# Substitutions in a minibinder against a bacterial pyrophosphokinase

The target was bacterial 2-amino-4-hydroxy-6-hydroxymethyldihydropteridine pyrophosphokinase.

Target sequence: MYIKRRLNESLTTFKGLHFGSNLRSKSFHRYRVTVGIGGNVGDVKRRFEHLFTFFKRDKRVELLETSLILKNPPFGFMGQDDFLNSIIILQVSMQPFTFLDYLHRVEKKFARKRSFANAPRTLDLDIIFFDNRFMKTKRLTVPHASWFERESVMIPLMDINR

Starting binder sequence: MTLKEKIDEMEKKFEEILKSKLSADEINKKIYQVMFEIIDVFQRFFRRFSGPSPEDILEMLKFLREFAKKIAKNTKNNFDFKLDDKIFKEFEEK

Predicted structure:
Amino acid sequence: MYIKRRLNESLTTFKGLHFGSNLRSKSFHRYRVTVGIGGNVGDVKRRFEHLFTFFKRDKRVELLETSLILKNPPFGFMGQDDFLNSIIILQVSMQPFTFLDYLHRVEKKFARKRSFANAPRTLDLDIIFFDNRFMKTKRLTVPHASWFERESVMIPLMDINR
Amino acid sequence: MTLKEKIDEMEKKFEEILKSKLSADEINKKIYQVMFEIIDVFQRFFRRFSGPSPEDILEMLKFLREFAKKIAKNTKNNFDFKLDDKIFKEFEEK
């Protein structure tokens, strides 16, 4: 169940028990990681709820906090589902490339087989920040190259507590 | 200290970075660090209880747009704030 807030004609936020929540978890994992999540096809809120449950159960990560969900329409598209974005904070012990591979596996898990409504797409999981690291490699740039340039990152990020 | 005063402080740090004789990579790293501080400032001042208001979001987006223009003008980094012009104007109309 979500509390809906319209910011303007194009943007809406949703806050609920599982998104917009500081879980007050404690973890012995080493690295705090900021992950952007997104999708624009099918029942994205339900997919986000399943993702929340997956991270809560998976011992390789500790889910610390989630932001509100931001809804924005696809620019220039008629009759398409809106794009939803959120930020999640995980604590992990995986190194950056291992965590990237882990996120790719999670994307595959949720992209096609568990969407009961239809299959096309997409759970996007992006690493925004990996602890205090600065990396610029072919496979991974952290902080994310466009993190402050997009409202789909910045608006959810403003909802994260310190 | 007010939000404006903290933002002015961050802009001063940015100006000092631009005047430095550091390499392009070192300047970029310092710019990212200033951006982390900017995020902390906005997060701290815009809430903790109800999330950012439309007015808070507009103020942040205006600052980020102008800051990105300043970065692009004064460095060879082509930061581009990719807010849709229509969406941005919808905030301004209230």
């Amino acid at each position: 169940m979500y509390i809906k807030r319209r910011l303007n004609e194009s943007l809406t936020t949703f806050k609920g028990l599982h998104f917009g929540s500081n879980l007050r978890s404690k973890s012995f994992h080493r690295y705090r990681v900021t992950v952007g999540i997104g999708g624009n096809v099918g029942d994205v809120k339900r997919r986000f709820e399943h993702l929340f449950t997956f991270f809560k159960r998976d011992k390789r990560v500790e889910l610390l906090e989630t932001s509100l969900i931001l809804k924005n329409p696809p620019f220039g598209f008629m009759g398409q589902d809106d794009f939803l974005n959120s930020i999640i904070i995980l604590q992990v012990s995986m190194q950056p490339f291992t965590f990237l591979d882990y996120l790719h596996r999670v994307e595959k898990k949720f992209a096609r087989k568990r969407s009961f409504a239809n299959a096309p797409r997409t759970l996007d999981l992006d690493i925004i920040f990996f602890d205090n690291r600065f990396m610029k490699t072919k496979r991974l740039t952290v902080p994310h190259a466009s993190w402050f340039e997009r409202e789909s990152v910045m608006i959810p990020l403003m909802d994260i507590n310190r | 200290m007010t939000l404006k005063e903290k933002i002015d402080e961050m802009e001063k740090k940015f100006e000092e970075i631009l005047k430095s004789k550091l390499s392009a990579d070192e300047i970029n790293k310092k710019i990212y660090q200033v951006m982390f501080e900017i995020i902390d400032v906005f997060q701290r001042f815009f809430r903790r209880f109800s999330g950012p208001s439309p007015e808070d979001i507009l103020e942040m987006l205006k600052f980020l747009r102008e800051f990105a223009k300043k970065i692009a003008k004064n460095t060879k980094n082509n930061f581009d704030f990719k807010l849709d012009d229509k969406i941005f104007k919808e905030f301004e109309e209230k």

All structures and binding outcomes here were computed predictions, not experimental measurements.

## Mutant 1: tyrosine 32 to lysine, leucine 61 to glutamate

Predicted binding was much weaker than for the starting design, which remained the incumbent. In the binder, Tyr32 of helix 2 had rested against the target's Phe134, while Leu61 of helix 3 had no consistent partner. The mutant could not be placed reliably on the target. Losing an aromatic contact or adding charge near a greasy surface could each have been responsible.

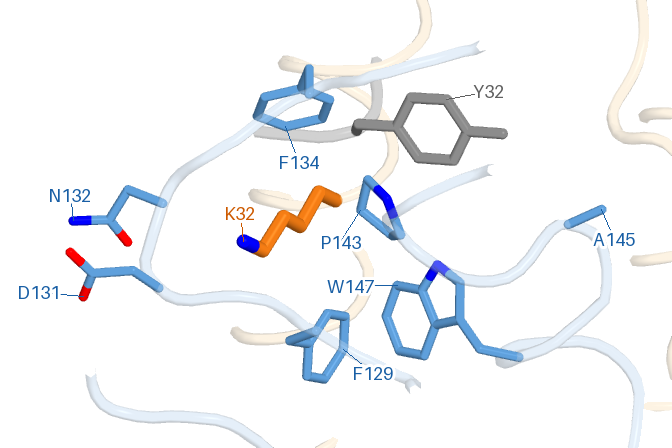
Tyrosine 32 to lysine near target Phe134, Pro143 and Trp147, with the old side chain gray, the new one orange and target residues blue. Dashes in these pictures mark polar contacts in a single prediction; the text goes by what most predictions agree on, which may be fewer bonds.

## Mutant 2: isoleucine 38 to tryptophan

This mutant was predicted to bind more weakly and was dropped. Ile38, in helix 2, had made no lasting target contact, yet with tryptophan there the binding position became uncertain. The bulky ring may have disturbed the binder's own packing.

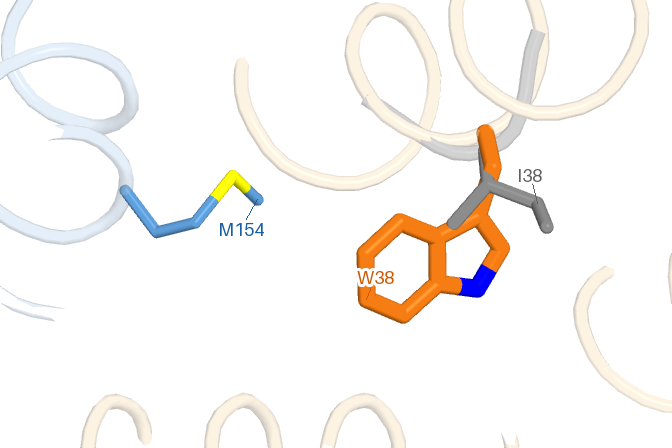
Isoleucine 38 to tryptophan, shown with target Met154.

## Mutant 3: phenylalanine 79 to leucine, glutamate 90 to aspartate

Predicted binding was essentially unchanged, so the incumbent stayed. Loop residue Phe79 had only grazed target Glu149, but Glu90 in helix 4 had touched target Asn8 and hydrogen-bonded to Ser10, close to the like-charged Glu9. Neither replacement held a contact. The binder shifted, losing helix 4 contacts with target Leu11 while Leu61 met target Glu151 and Ile71 met target Phe148, which perhaps compensated.

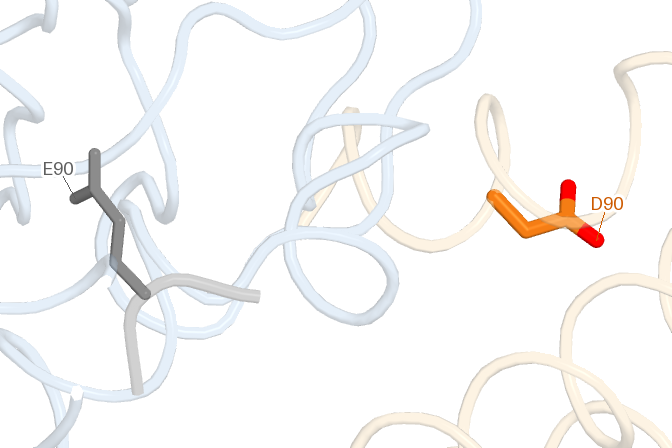
Glutamate 90 to aspartate, with the old binder overlaid on the new pose and no target residue near enough to draw.

## Mutant 4: proline 54 to valine, phenylalanine 91 to leucine

These substitutions left predicted binding about level and were not kept. Val54 in helix 3 preserved proline's contact with target Leu7, whereas Leu91 in helix 4 lost phenylalanine's contacts with target Leu7, Asn8 and Leu11. The binder moved, bringing Leu61 against target Ile155. The contacts of Phe91 therefore seemed replaceable.

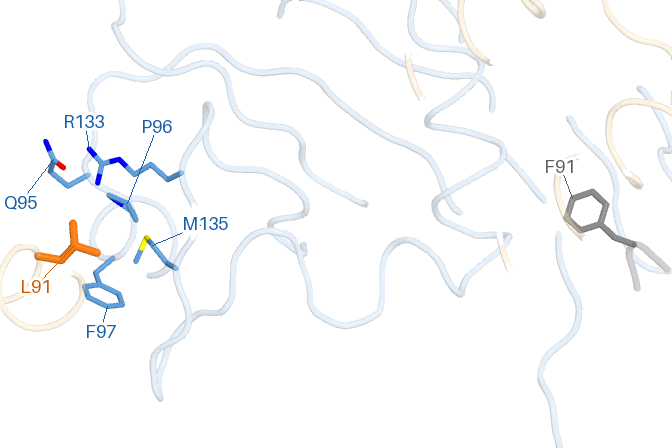
Phenylalanine 91 to leucine, with the old binder overlaid on the new pose, near target Pro96, Phe97 and Met135.

## Mutant 5: glutamine 43 to tyrosine, arginine 48 to threonine, glutamate 90 to histidine

The triple mutant was predicted to bind far more weakly and was discarded. No dependable complex emerged. Gln43 in helix 2 had hydrogen-bonded to the backbone of target Leu157 and lain against Met158, a fit tyrosine might not reproduce. Loop residue Arg48 had no regular partner, and Glu90 had already lost its bonds in mutant 3 without net cost, making position 43 the likeliest cause.

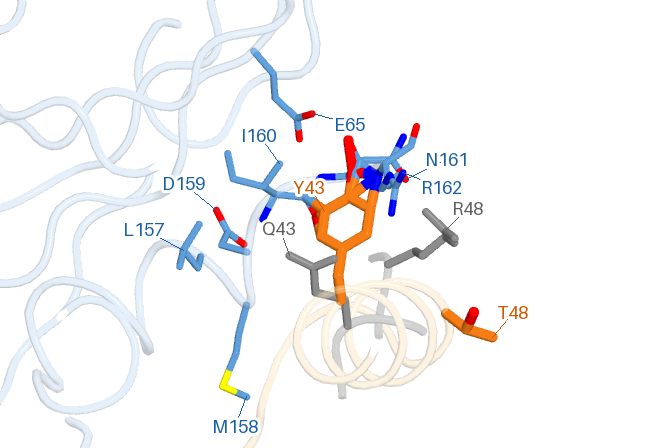
Glutamine 43 to tyrosine and arginine 48 to threonine, near target Leu157, Met158 and Asn161.

## Mutant 6: isoleucine 57 to serine, leucine 61 to lysine

Predicted binding weakened sharply, and the incumbent stood. Ile57 in helix 3 had bridged target Leu7 and Ile155, while Leu61 had no stable contact. The mutant's placement was unreliable. Serine was probably too small and polar to cover that hydrophobic pair, although a charge one helical turn away may also have hurt.

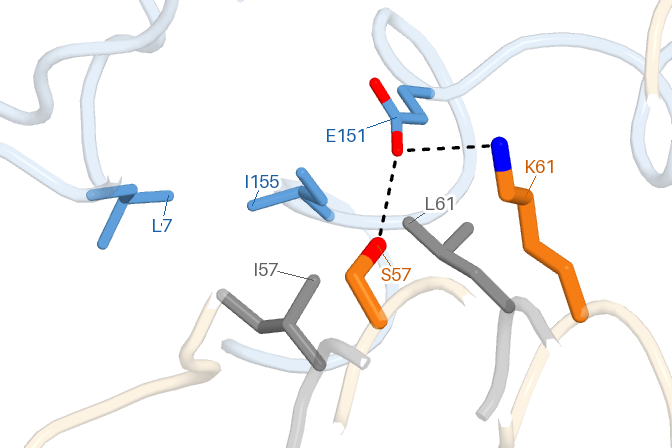
Isoleucine 57 to serine and leucine 61 to lysine, beside target Leu7, Glu151 and Ile155.

## Mutant 7: phenylalanine 49 to proline, isoleucine 57 to tyrosine

This mutant was predicted to bind more tightly and became the incumbent. Tyr57 kept isoleucine's partners, target Leu7 and Ile155, and its broad ring may have covered them better. Pro49 gave up a faint contact with target Lys15 but could have stiffened its loop. Binder Lys29 also left target Phe134. The gain could not be assigned to either substitution alone.

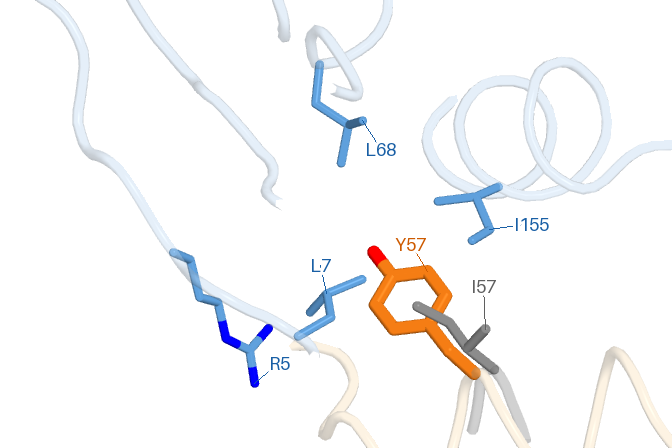
Isoleucine 57 to tyrosine, among target Arg5, Leu7, Leu68 and Ile155.

## Mutant 8: alanine 68 to serine

Predicted binding was stronger, and serine was carried forward. This helix 3 position lay against target Phe148 both before and after, so the contacts did not explain the gain. A small hydroxyl may have suited a spot at the edge of the hydrophobic patch.

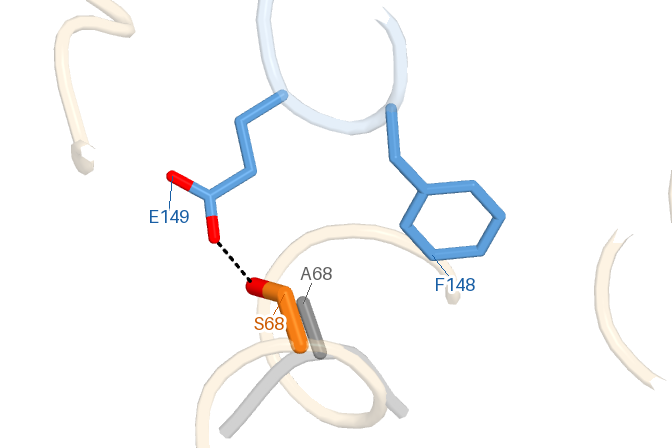
Alanine 68 to serine, next to target Phe148 and Glu149.

## Mutant 9: methionine 35 to tyrosine, glutamine 43 to isoleucine

Much weaker predicted binding ruled out this pair. In the incumbent's helix 2, Met35 nestled against target Trp147 and Phe148, and Gln43 hydrogen-bonded to the backbone of target Leu157 and Ile160. The mutant had no well-defined binding position. Isoleucine's side chain could not form those bonds, and tyrosine may have fitted less easily than flexible methionine.

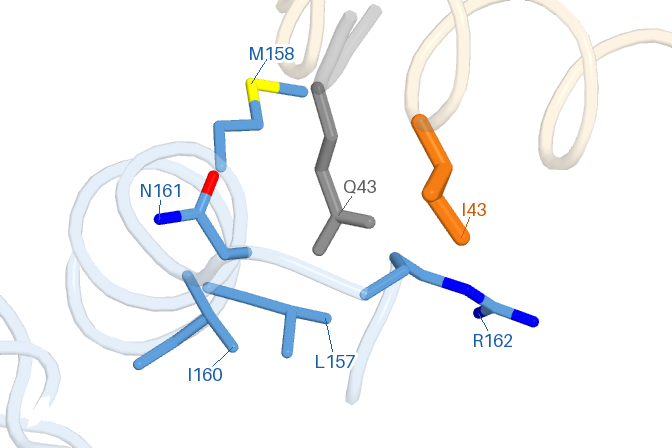
Glutamine 43 to isoleucine, near target Leu157, Met158 and Ile160.

## Mutant 10: methionine 35 to tyrosine, serine 53 to alanine, aspartate 80 to leucine

The mutant was predicted to bind much more weakly and was set aside. Tyr35 still reached target Trp147 and Phe148, and loop residue 53 still brushed target Arg5. However, Leu80 lost the loop's backbone hydrogen bond to target Glu149, and binder Leu64 and Phe67 came away from target Phe148. The larger ring at 35 may have crowded them out, though it was never tested alone.

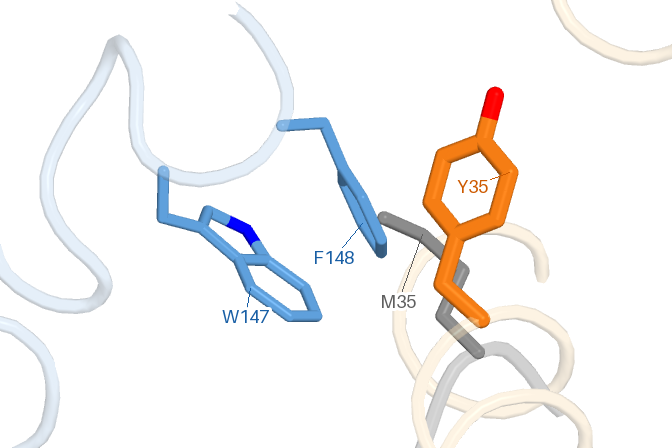
Methionine 35 to tyrosine, against target Trp147 and Phe148.

## Mutant 11: leucine 64 to lysine, aspartate 80 to glutamate

Predicted binding was far weaker, leaving the incumbent in place. Lys64 in helix 3 retained leucine's contacts with target Phe148 and Met154 and added a hydrogen bond to the Glu149 backbone, while Glu80 lost its own bond to that target residue. The binder shifted, gaining a salt bridge from Asp40 to target Arg162 but losing contacts from Ile39 to target Met158, Pro52 to Arg5 and Met60 to Met154. The new polar bonds apparently could not repay these losses and a charge placed among hydrophobic residues.

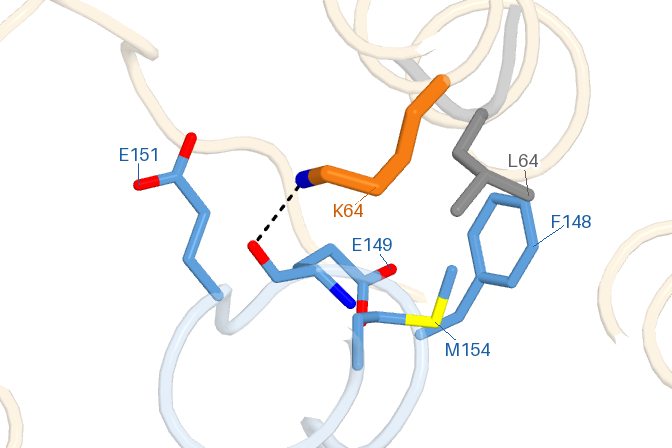
Leucine 64 to lysine, beside target Phe148, Glu149 and Met154.

## Mutant 12: leucine 83 to tryptophan, lysine 86 to arginine

With stronger predicted binding, this mutant took over as incumbent. Loop residue 83 moved its contact from target Glu151 to Glu149, and Arg86 in helix 4 just reached target Pro74, where lysine had no partner. Binder Ile39 gained target Phe148, Ile87 picked up Glu151, and Lys82 replaced Asp80 in the backbone hydrogen bond to Glu149. The larger side chains may have seated this region better, although neither was isolated.

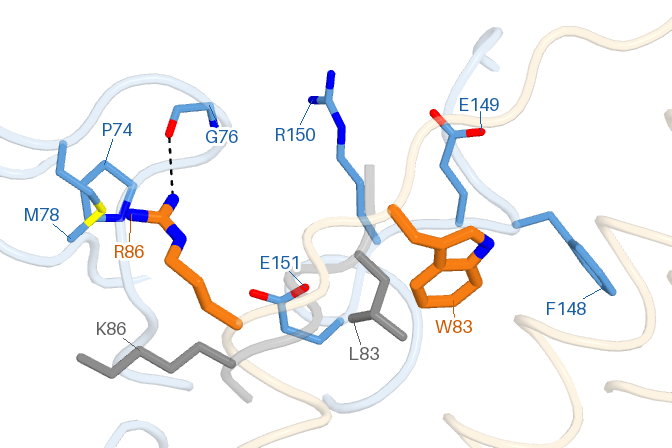
Leucine 83 to tryptophan and lysine 86 to arginine, near target Pro74, Glu149 and Glu151.

## Mutant 13: lysine 29 to arginine, serine 50 to glutamate, phenylalanine 79 to leucine

This combination was predicted to bind more tightly and became the new incumbent. Neither position 29 in helix 2 nor loop positions 50 and 79 held a target contact before or after. Binder Tyr32, however, gained contacts with target Pro143 and Trp147. Any benefit was presumably indirect, and its source was unclear.

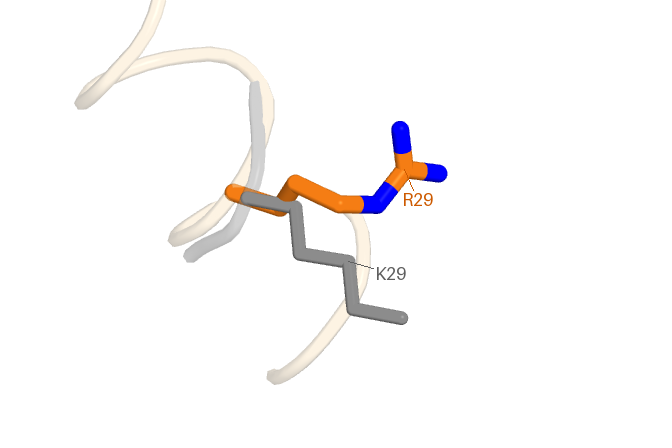
Lysine 29 to arginine, with no target residue close enough to draw.

## Mutant 14: arginine 47 to methionine, leucine 61 to valine, arginine 86 to lysine

Predicted binding became much weaker, and the incumbent was retained. Arg47 in helix 2 had hydrogen-bonded to the backbone of target Asn161, Leu61 had lain across target Glu151 and Ile155, and Arg86 had bonded to the target's Gly76 backbone while touching Phe77. All these contacts vanished as the binder adopted a different pose, with Met47 only skimming target Arg5. Both the lost guanidinium groups and valine's shorter reach could have contributed.

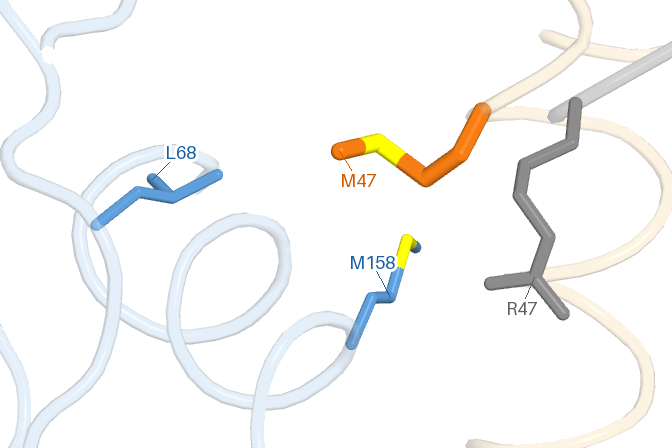
Arginine 47 to methionine, with the old binder overlaid on the new pose, near target Leu68 and Met158.

## Mutant 15: serine 68 to asparagine

Asparagine gave weaker predicted binding and was not adopted. Ser68 had only lightly touched target Phe148 in the incumbent, whereas Asn68 pressed against it. Closer contact thus brought no benefit, perhaps because the larger polar amide crowded the ring or was poorly solvated there.

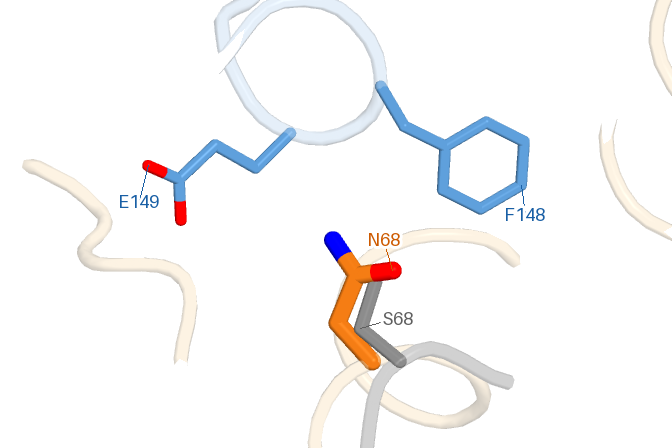
Serine 68 to asparagine, beside target Phe148 and Glu149.

## The final design and what the predictions favored

Mutant 13 was the best design overall, with a confidently modelled interface and far stronger predicted binding than the start. It carried Arg29, Pro49, Glu50, Tyr57, Ser68, Leu79, Trp83 and Arg86.

Final binder sequence: MTLKEKIDEMEKKFEEILKSKLSADEINRKIYQVMFEIIDVFQRFFRRPEGPSPEDYLEMLKFLREFSKKIAKNTKNNLDFKWDDRIFKEFEEK

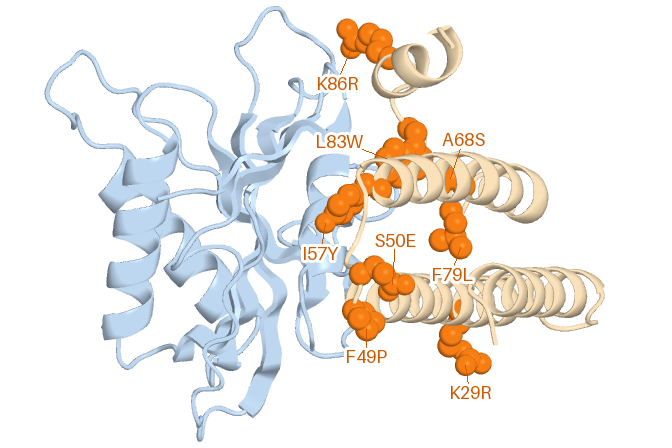
The final complex, with the target pale blue, the binder pale orange and side chains that differ from the start as orange spheres.

The predictions favored hydrophobic coverage of the target's Trp147, Phe148, Met154 and Met158. Binder Tyr32, Met35, Phe36, Ile39, Phe42 and Phe46 supplied it from helix 2, and Met60, Leu64 and Phe67 from helix 3. Large nonpolar surfaces at binder 57 and 61 suited target Ile155, with Tyr57 also covering Leu7. Binder Trp83 finally spanned target Phe148 through Glu151 and reached Met154, while position 68 did best with a small serine.

Around this core, the favored design hydrogen-bonded to the target's backbone: Gln43 to Leu157, Arg47 to Asn161 and Arg86 to Gly76. The binder's own backbone bonded to target Arg5 and Glu149. Contacts from binder Glu90 and Phe91 appeared more expendable.

The predictions disfavored tryptophan at binder 38 and asparagine at 68. Charges at 32, 61 or 64, tyrosine at 35, serine at 57 and replacements of Gln43 also appeared worth avoiding, though each was tested only alongside other substitutions.